# A helical minibinder against a glutamine amidotransferase domain

The binder covers a mixed surface on a glutamine amidotransferase domain-containing protein. Phenylalanines from a helix and a loop lie among lysines and aspartates, so the site offers both nonpolar packing and charged partners.

Target sequence: MRPNIGISLRITYAKDYDEKRDSLSHDWPKLMEKLGVNIVFIPNSLKNVHSYLTELNLSGFIISGGDNVGDDVERDKTEIEMIKFATKNKIPLFGVCRGMQIINKFFDGTVSVNEKSNHVGKHHTVNIVNRNFFRFFKNRNAKVNSFHNNLIYTENLGCDLIPFATVSGDGTVEGFFHKFFPIIGVMWHPERRTTLESKTLLKHFFVKNPLFIH

Starting binder: MSNEEIEKEYEKKLQELKEELIKLKPKALKDEEAFEKYVDLVIKRHELKEKYEEFLKRVEEEDDDDDDDDDD

A model of the two together, with the target as the first chain:
Amino acid sequence: MRPNIGISLRITYAKDYDEKRDSLSHDWPKLMEKLGVNIVFIPNSLKNVHSYLTELNLSGFIISGGDNVGDDVERDKTEIEMIKFATKNKIPLFGVCRGMQIINKFFDGTVSVNEKSNHVGKHHTVNIVNRNFFRFFKNRNAKVNSFHNNLIYTENLGCDLIPFATVSGDGTVEGFFHKFFPIIGVMWHPERRTTLESKTLLKHFFVKNPLFIH
Amino acid sequence: MSNEEIEKEYEKKLQELKEELIKLKPKALKDEEAFEKYVDLVIKRHELKEKYEEFLKRVEEEDDDDDDDDDD
């Protein structure tokens, strides 16, 4: 039986009138199919997210990227409820870009806003700095995509968040895991032009053994 | 209660919670009951932080309104 993975959604608006919509890039369903998992949308419009999550037997969560933390209160609240539920129930949780940032804030971290970051581009190189992650990356220096202006420096990290991927020389964290909970955050977009490394990491985390990070 | 007194009370509660988390952490690695208590405290810290941030935002908005009204 395929695992059911809940995923958070971006809020968008209709072109010509004030109608909120929950949206997800087609990249996500395409990636999830390749991983052999089912995707379950977690709507931003629910009054009782906890009850919704309790009724679904979800095996994992993804906090998707796009936009900034604080841009939409409904999305922020929904994603925080997902993090609370996953943490309490020991359910694997994976945050992407903005999703990494809101996980960091949940654990008492901060995010540095940098409008002129050299992290805005098509790709940059990260160092894999935790041995539990070496098996997923062909080299200690991995090339990842970059679509973000917000940065997490080592001093910004939330409690018990441990880096596994960093940018050399500037203290920027591009990937972390939680010391106790089955939680990973990455600042790149594994759903966009998915590399074998990202696919292998996600499949191992959601389908095989999330506890590899401990 | 003044804004300064409220701020000190939030900071006191956050510090007490931080100390509680540090103390409980080693047991949470070895004991399921301690783990459950640890998770509850992590959630409580997040909720308290959100309330504190809301308070600070409201105080900042009050100061902005007062500055606009204070022409002298």

The binder has 72 residues and two helices, and every residue numbered 80 or higher here belongs to the target. Helix 1 reaches target D160 and F180. Helix 2 runs past K90, F181, K88 and K84 toward F106 and D108.

All structures and effects on binding are computed, not measured. Each candidate is built on and compared with the reference, meaning the best design so far.

## The two helices and the acidic tail

V39→R in the binder is predicted to weaken binding. The arginine keeps the valine's packing on target T87, K88 and F181 and adds a hydrogen bond to the K88 backbone. However, it brings positive charge close to K90, and binder E32 loses its salt bridge to that lysine, which may outweigh the gain. The starting design remains the reference.

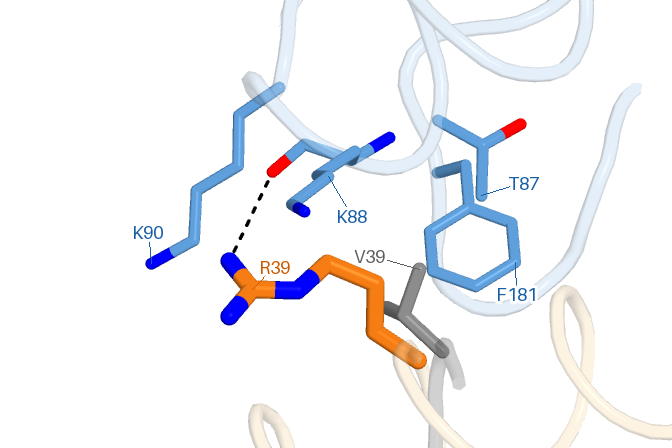
V39→R beside target T87, K88, K90 and F181, with the old side chain gray, the new one orange and the target's residues blue. Each close-up shows one of several predicted models, with close polar atoms joined by dashes; the text follows the consensus of the predictions, so the two can differ.

Modelling K25→Y suggests much poorer binding. The lysine on helix 1 pairs with target D160 and lies against F180, whereas the tyrosine candidate has no reliable docked position. Losing the salt bridge is a plausible cause, though there are no new contacts to inspect. K25 stays.

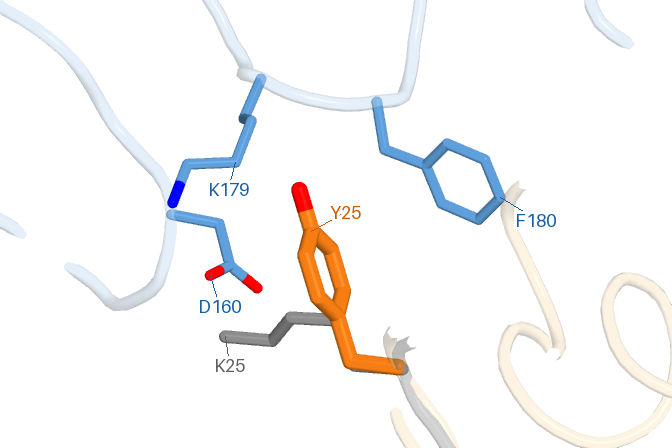
K25→Y with target D160, K179 and F180.

Under D71→N, the interaction is expected to be essentially unaffected. Neither side chain makes lasting contact with the target from this spot in the acidic tail, and the replacement is not kept.

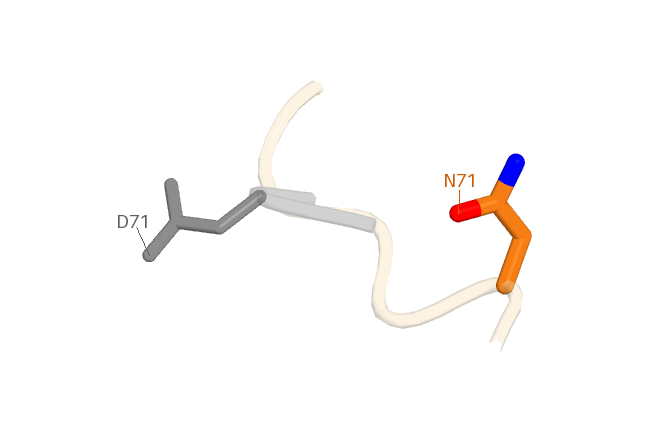
D71→N, with the old binder laid onto the new pose and no target residue close enough to draw.

## Around target F180, F181 and K88

As a result of F35→Y/V39→R, predicted affinity rises, and this candidate becomes the reference. Y35 keeps the phenylalanine's packing on target K90 and F181 and also reaches F180. R39 again bonds to the K88 backbone, but its nearby positive charge is now K88 instead of K90.

Since R39 alone was unfavourable, the tyrosine makes the difference in this pairing, perhaps by changing how the arginine sits. The E32 salt bridge is missing here too, so its loss need not be decisive. Y35 is never tested with the original valine.

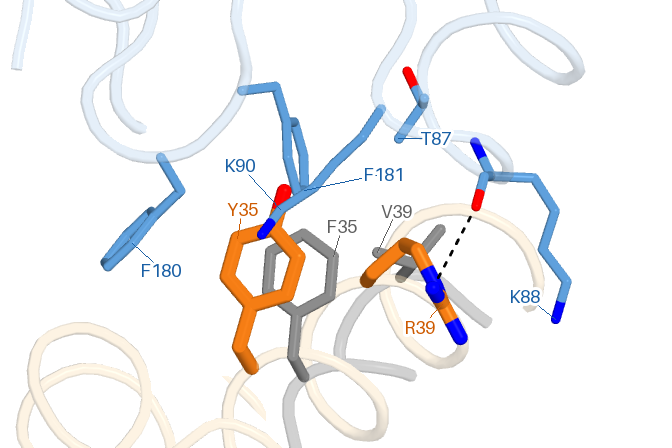
F35→Y/V39→R with target T87, K88, K90, F180 and F181.

A28→V is predicted to strengthen binding and is carried forward. Both residues rest on target F180 from helix 1, and the valine's extra methyl groups probably cover the ring more fully. Elsewhere, binder R45 regains contact with C159, while Y35 leaves F180 and E50 loses a salt bridge to K84.

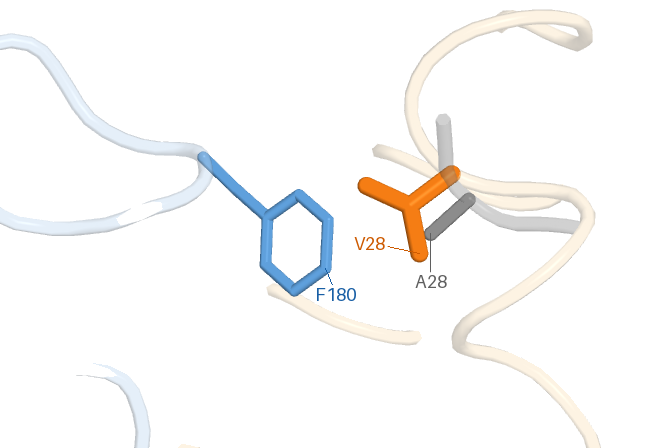
A28→V against target F180.

Modelling Y38→R points to far poorer binding, so the tyrosine stays. Y38 hydrogen-bonds to target D160 while packing on F180 and F181. Arginine still touches both rings and forms a salt bridge with D160, which looks attractive on paper. A flexible, charged chain may simply fit this aromatic patch less well than a rigid ring. Binder D40 also loses its salt bridge to K88, although others form elsewhere.

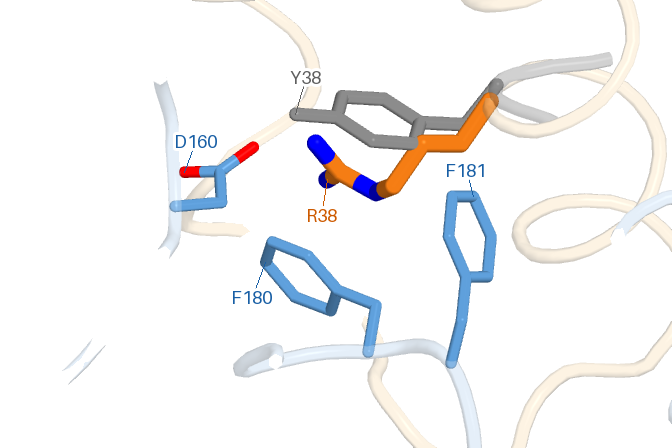
Y38→R with target D160, F180 and F181.

With D40→N, the interaction is expected to be disfavoured. The aspartate forms a salt bridge with target K88, which the neutral asparagine only grazes. The lost attraction is the likely cost, and the reference is unchanged.

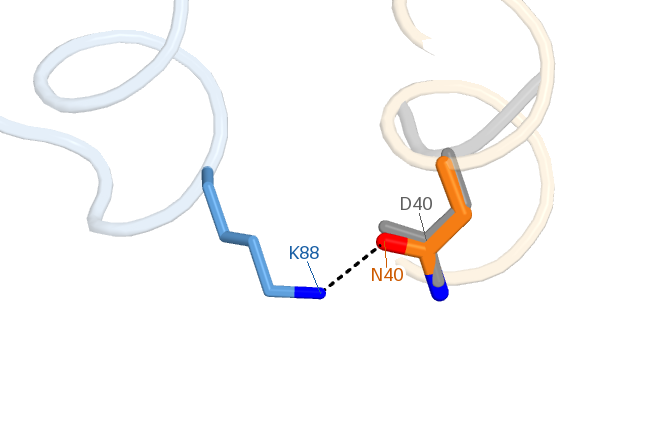
D40→N beside target K88.

## The middle of helix 2 and positions on helix 1

I43→W brings a gain in predicted affinity and gives a new reference. The isoleucine packs against target K84, T87 and K88. Tryptophan keeps the lysine contacts and hydrogen-bonds to T87, and its broad ring probably suits the lysines' nonpolar stems.

The neighbours adjust as well. Y35 now bonds to the T87 backbone, E32 recovers its salt bridge to K90, and R39 gives up both its backbone bond and its closeness to the K88 charge. The D40 salt bridge also disappears, so it is dispensable in this arrangement.

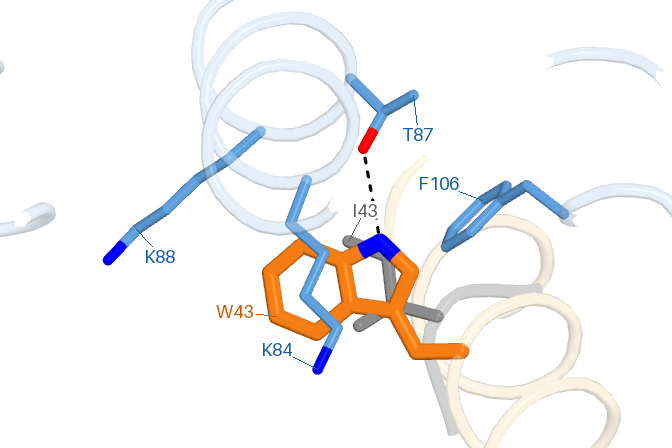
I43→W with target K84, T87, K88 and F106.

E20→M leaves predicted binding much as it is. This helix 1 position has no persistent contact with the target before or after, and the methionine is not adopted.

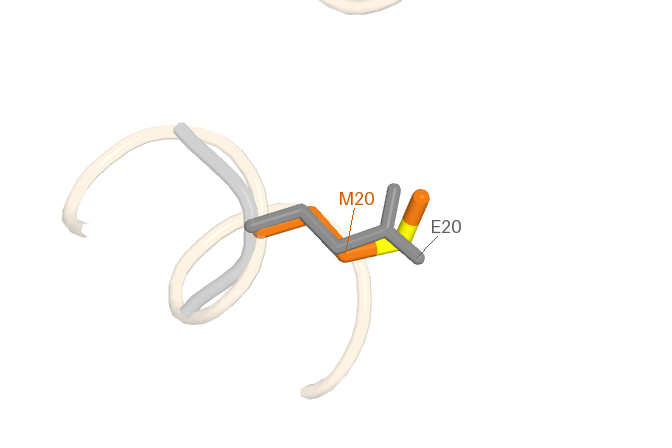
E20→M, with no target residue near enough to draw.

Modelling K25→R/V42→K suggests much poorer binding, and the pair is dropped. In the reference, K25 engages target D160 and F180, and V42 rests on F107. The candidate has no dependable placement on the target. A lysine in the valine's aromatic surroundings could well be costly, but neither replacement is tested alone, so the effect cannot be assigned.

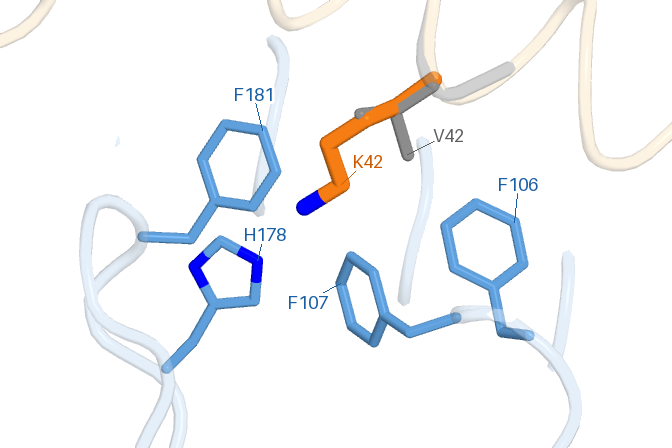
V42→K, with the variant laid onto the earlier design's pose, near target F106, F107, H178 and F181.

## The rim at target D160 and K90, and the binder's N-terminus

Under K25→H, the interaction is predicted to be strongly disfavoured. As with tyrosine, no convincing complex emerges. Histidine is shorter than lysine and mostly neutral, so it probably cannot reproduce the salt bridge to target D160 in this setting. The lysine is retained.

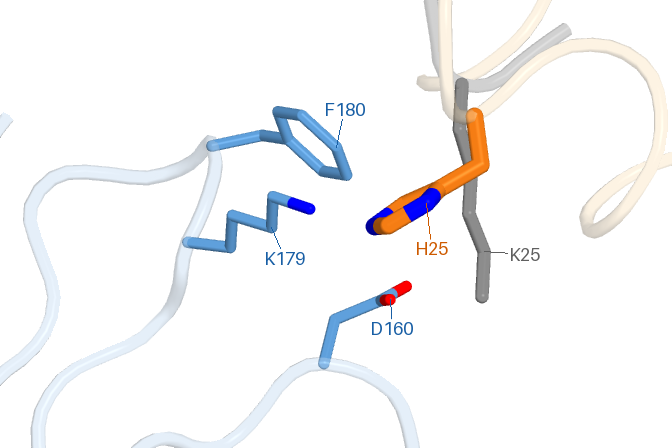
K25→H with target D160, K179 and F180.

L29→R brings neither a clear gain nor a clear loss in predicted affinity. Like the leucine, the arginine lies against target F180, and it adds a hydrogen bond to the K179 backbone. That bond brings no evident net benefit, so L29 stays.

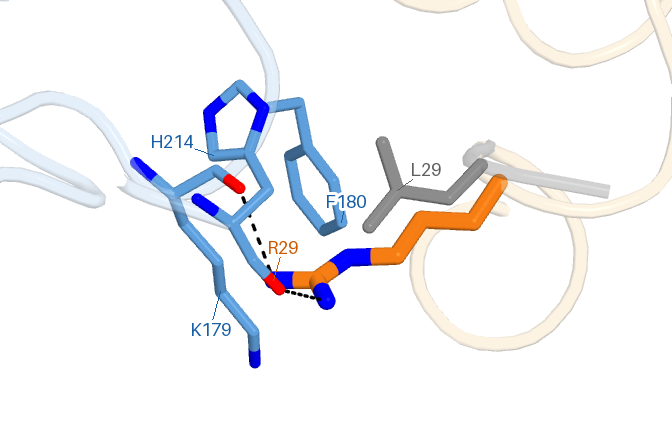
L29→R with target K179, F180 and H214.

S2→T is expected to leave binding about the same. Both residues sit in the binder's N-terminal loop without settled target contacts, and the reference keeps its serine.

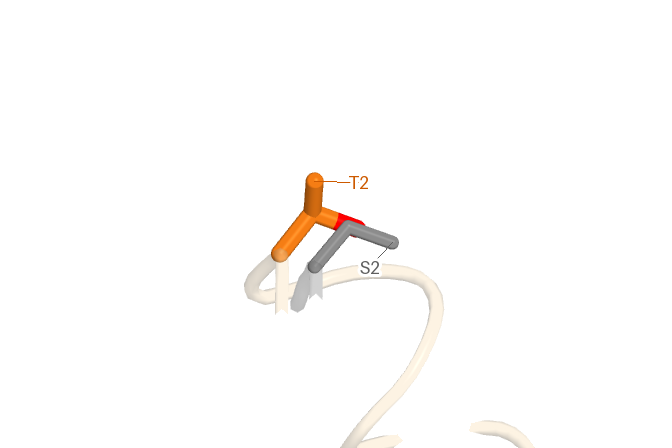
S2→T, with no target residue within drawing range.

Modelling E32→D suggests far poorer binding, and it is not kept. The shorter aspartate still forms the salt bridge with target K90, while the distant one between binder E53 and K105 is lost. The shorter reach might shift the whole helix, but the contacts do not account for so large a penalty.

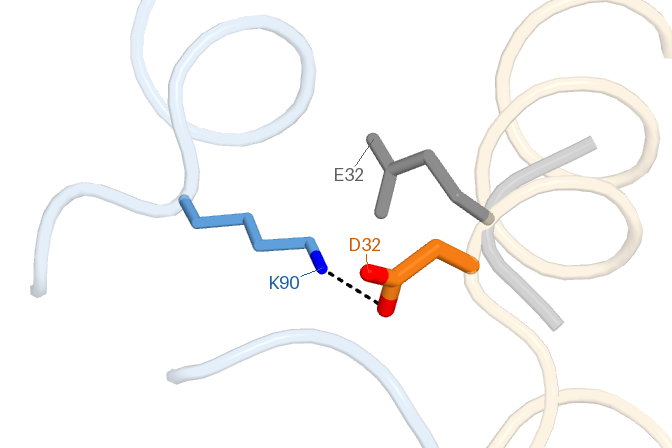
E32→D beside target K90.

With K25→H/L29→R, the predicted interaction is about as favourable as the reference's. H25 stays on target F180 and hydrogen-bonds to D160 in place of the lysine's salt bridge. R29 packs on F180 and H214 and bonds to the backbones of K179 and H214.

Histidine alone was strongly unfavourable, so the arginine compensates, possibly by giving helix 1 another anchor. The pair offers no advance and is not carried forward.

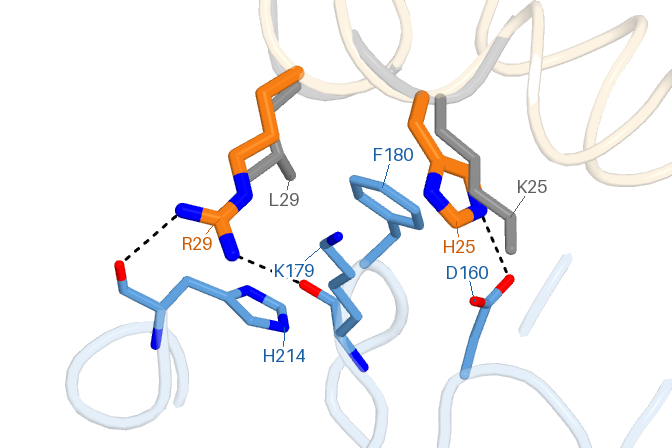
K25→H/L29→R with target D160, K179, F180 and H214.

## The aromatic patch and the tail

As a result of V28→F/Y35→S, predicted affinity falls sharply. In the reference, V28 covers target F180, while Y35 packs on K90 and F181 and bonds to the T87 backbone. The candidate lacks a trustworthy binding arrangement and is discarded. Phenylalanine may crowd F180, or serine may leave a gap, but these possibilities cannot be separated here.

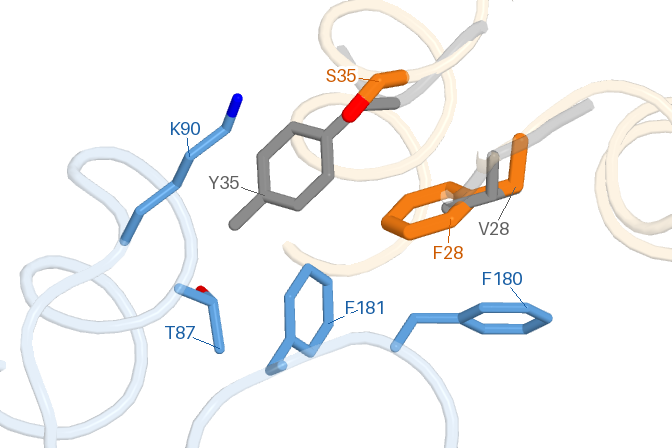
V28→F/Y35→S with target T87, K90, F180 and F181.

D64→G leaves computed binding essentially unchanged. Neither residue holds any contact with the target from the acidic tail, and the aspartate remains.

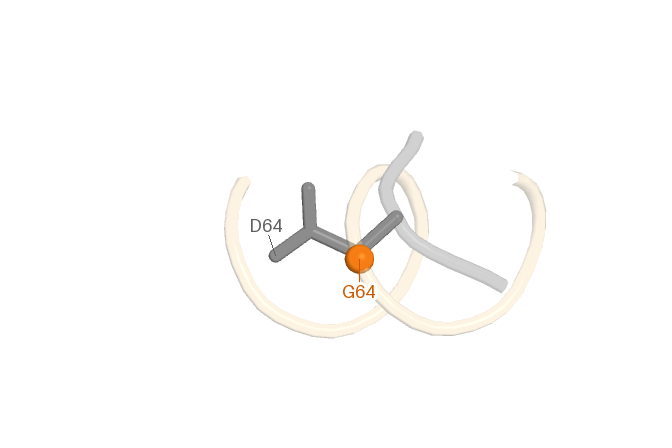
D64→G, with no target residue close enough to show.

## What the target wants from a binder

The best design carries A28→V/F35→Y/V39→R/I43→W. It is predicted to bind far better than the start, with a confidently modelled interface.

Final binder: MSNEEIEKEYEKKLQELKEELIKLKPKVLKDEEAYEKYRDLVWKRHELKEKYEEFLKRVEEEDDDDDDDDDD

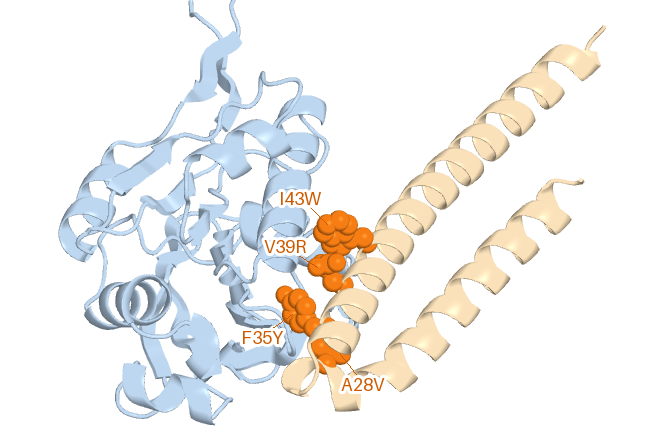
The final complex, with the target pale blue, the binder pale orange and the side chains that differ from the start as orange spheres.

The predictions favour close, largely nonpolar coverage of target F180 and F181. That means valine over alanine at binder position 28, leucine or arginine at 29, and tyrosines at 35 and 38, whose rings pack while their hydroxyls can reach the T87 backbone and D160. At 43 they favour tryptophan, lying against K84 and K88 and bonding to T87. Arginine at 39 is supported only alongside Y35. V42 on F107 and H46 on I80 and F106 extend the packing, though neither is varied alone.

Around this core, the modelled interface pairs opposite charges: binder K25 with target D160, E32 with K90, E47 with K84, K49 with D108 and E53 with K105. Lysine is the safest choice at 25, where histidine is tolerated only with R29, and glutamate is preferred at 32. The acid at 40 matters before W43 arrives and is not retested afterwards.

The predictions argue against trading Y38 for arginine, shortening E32, putting a ring at 25 without compensation, and using either K25→R/V42→K or V28→F/Y35→S. An added hydrogen bond or salt bridge does not by itself ensure better predicted binding, and the replacements tried away from the interface, at 2, 20, 64 and 71, make little difference.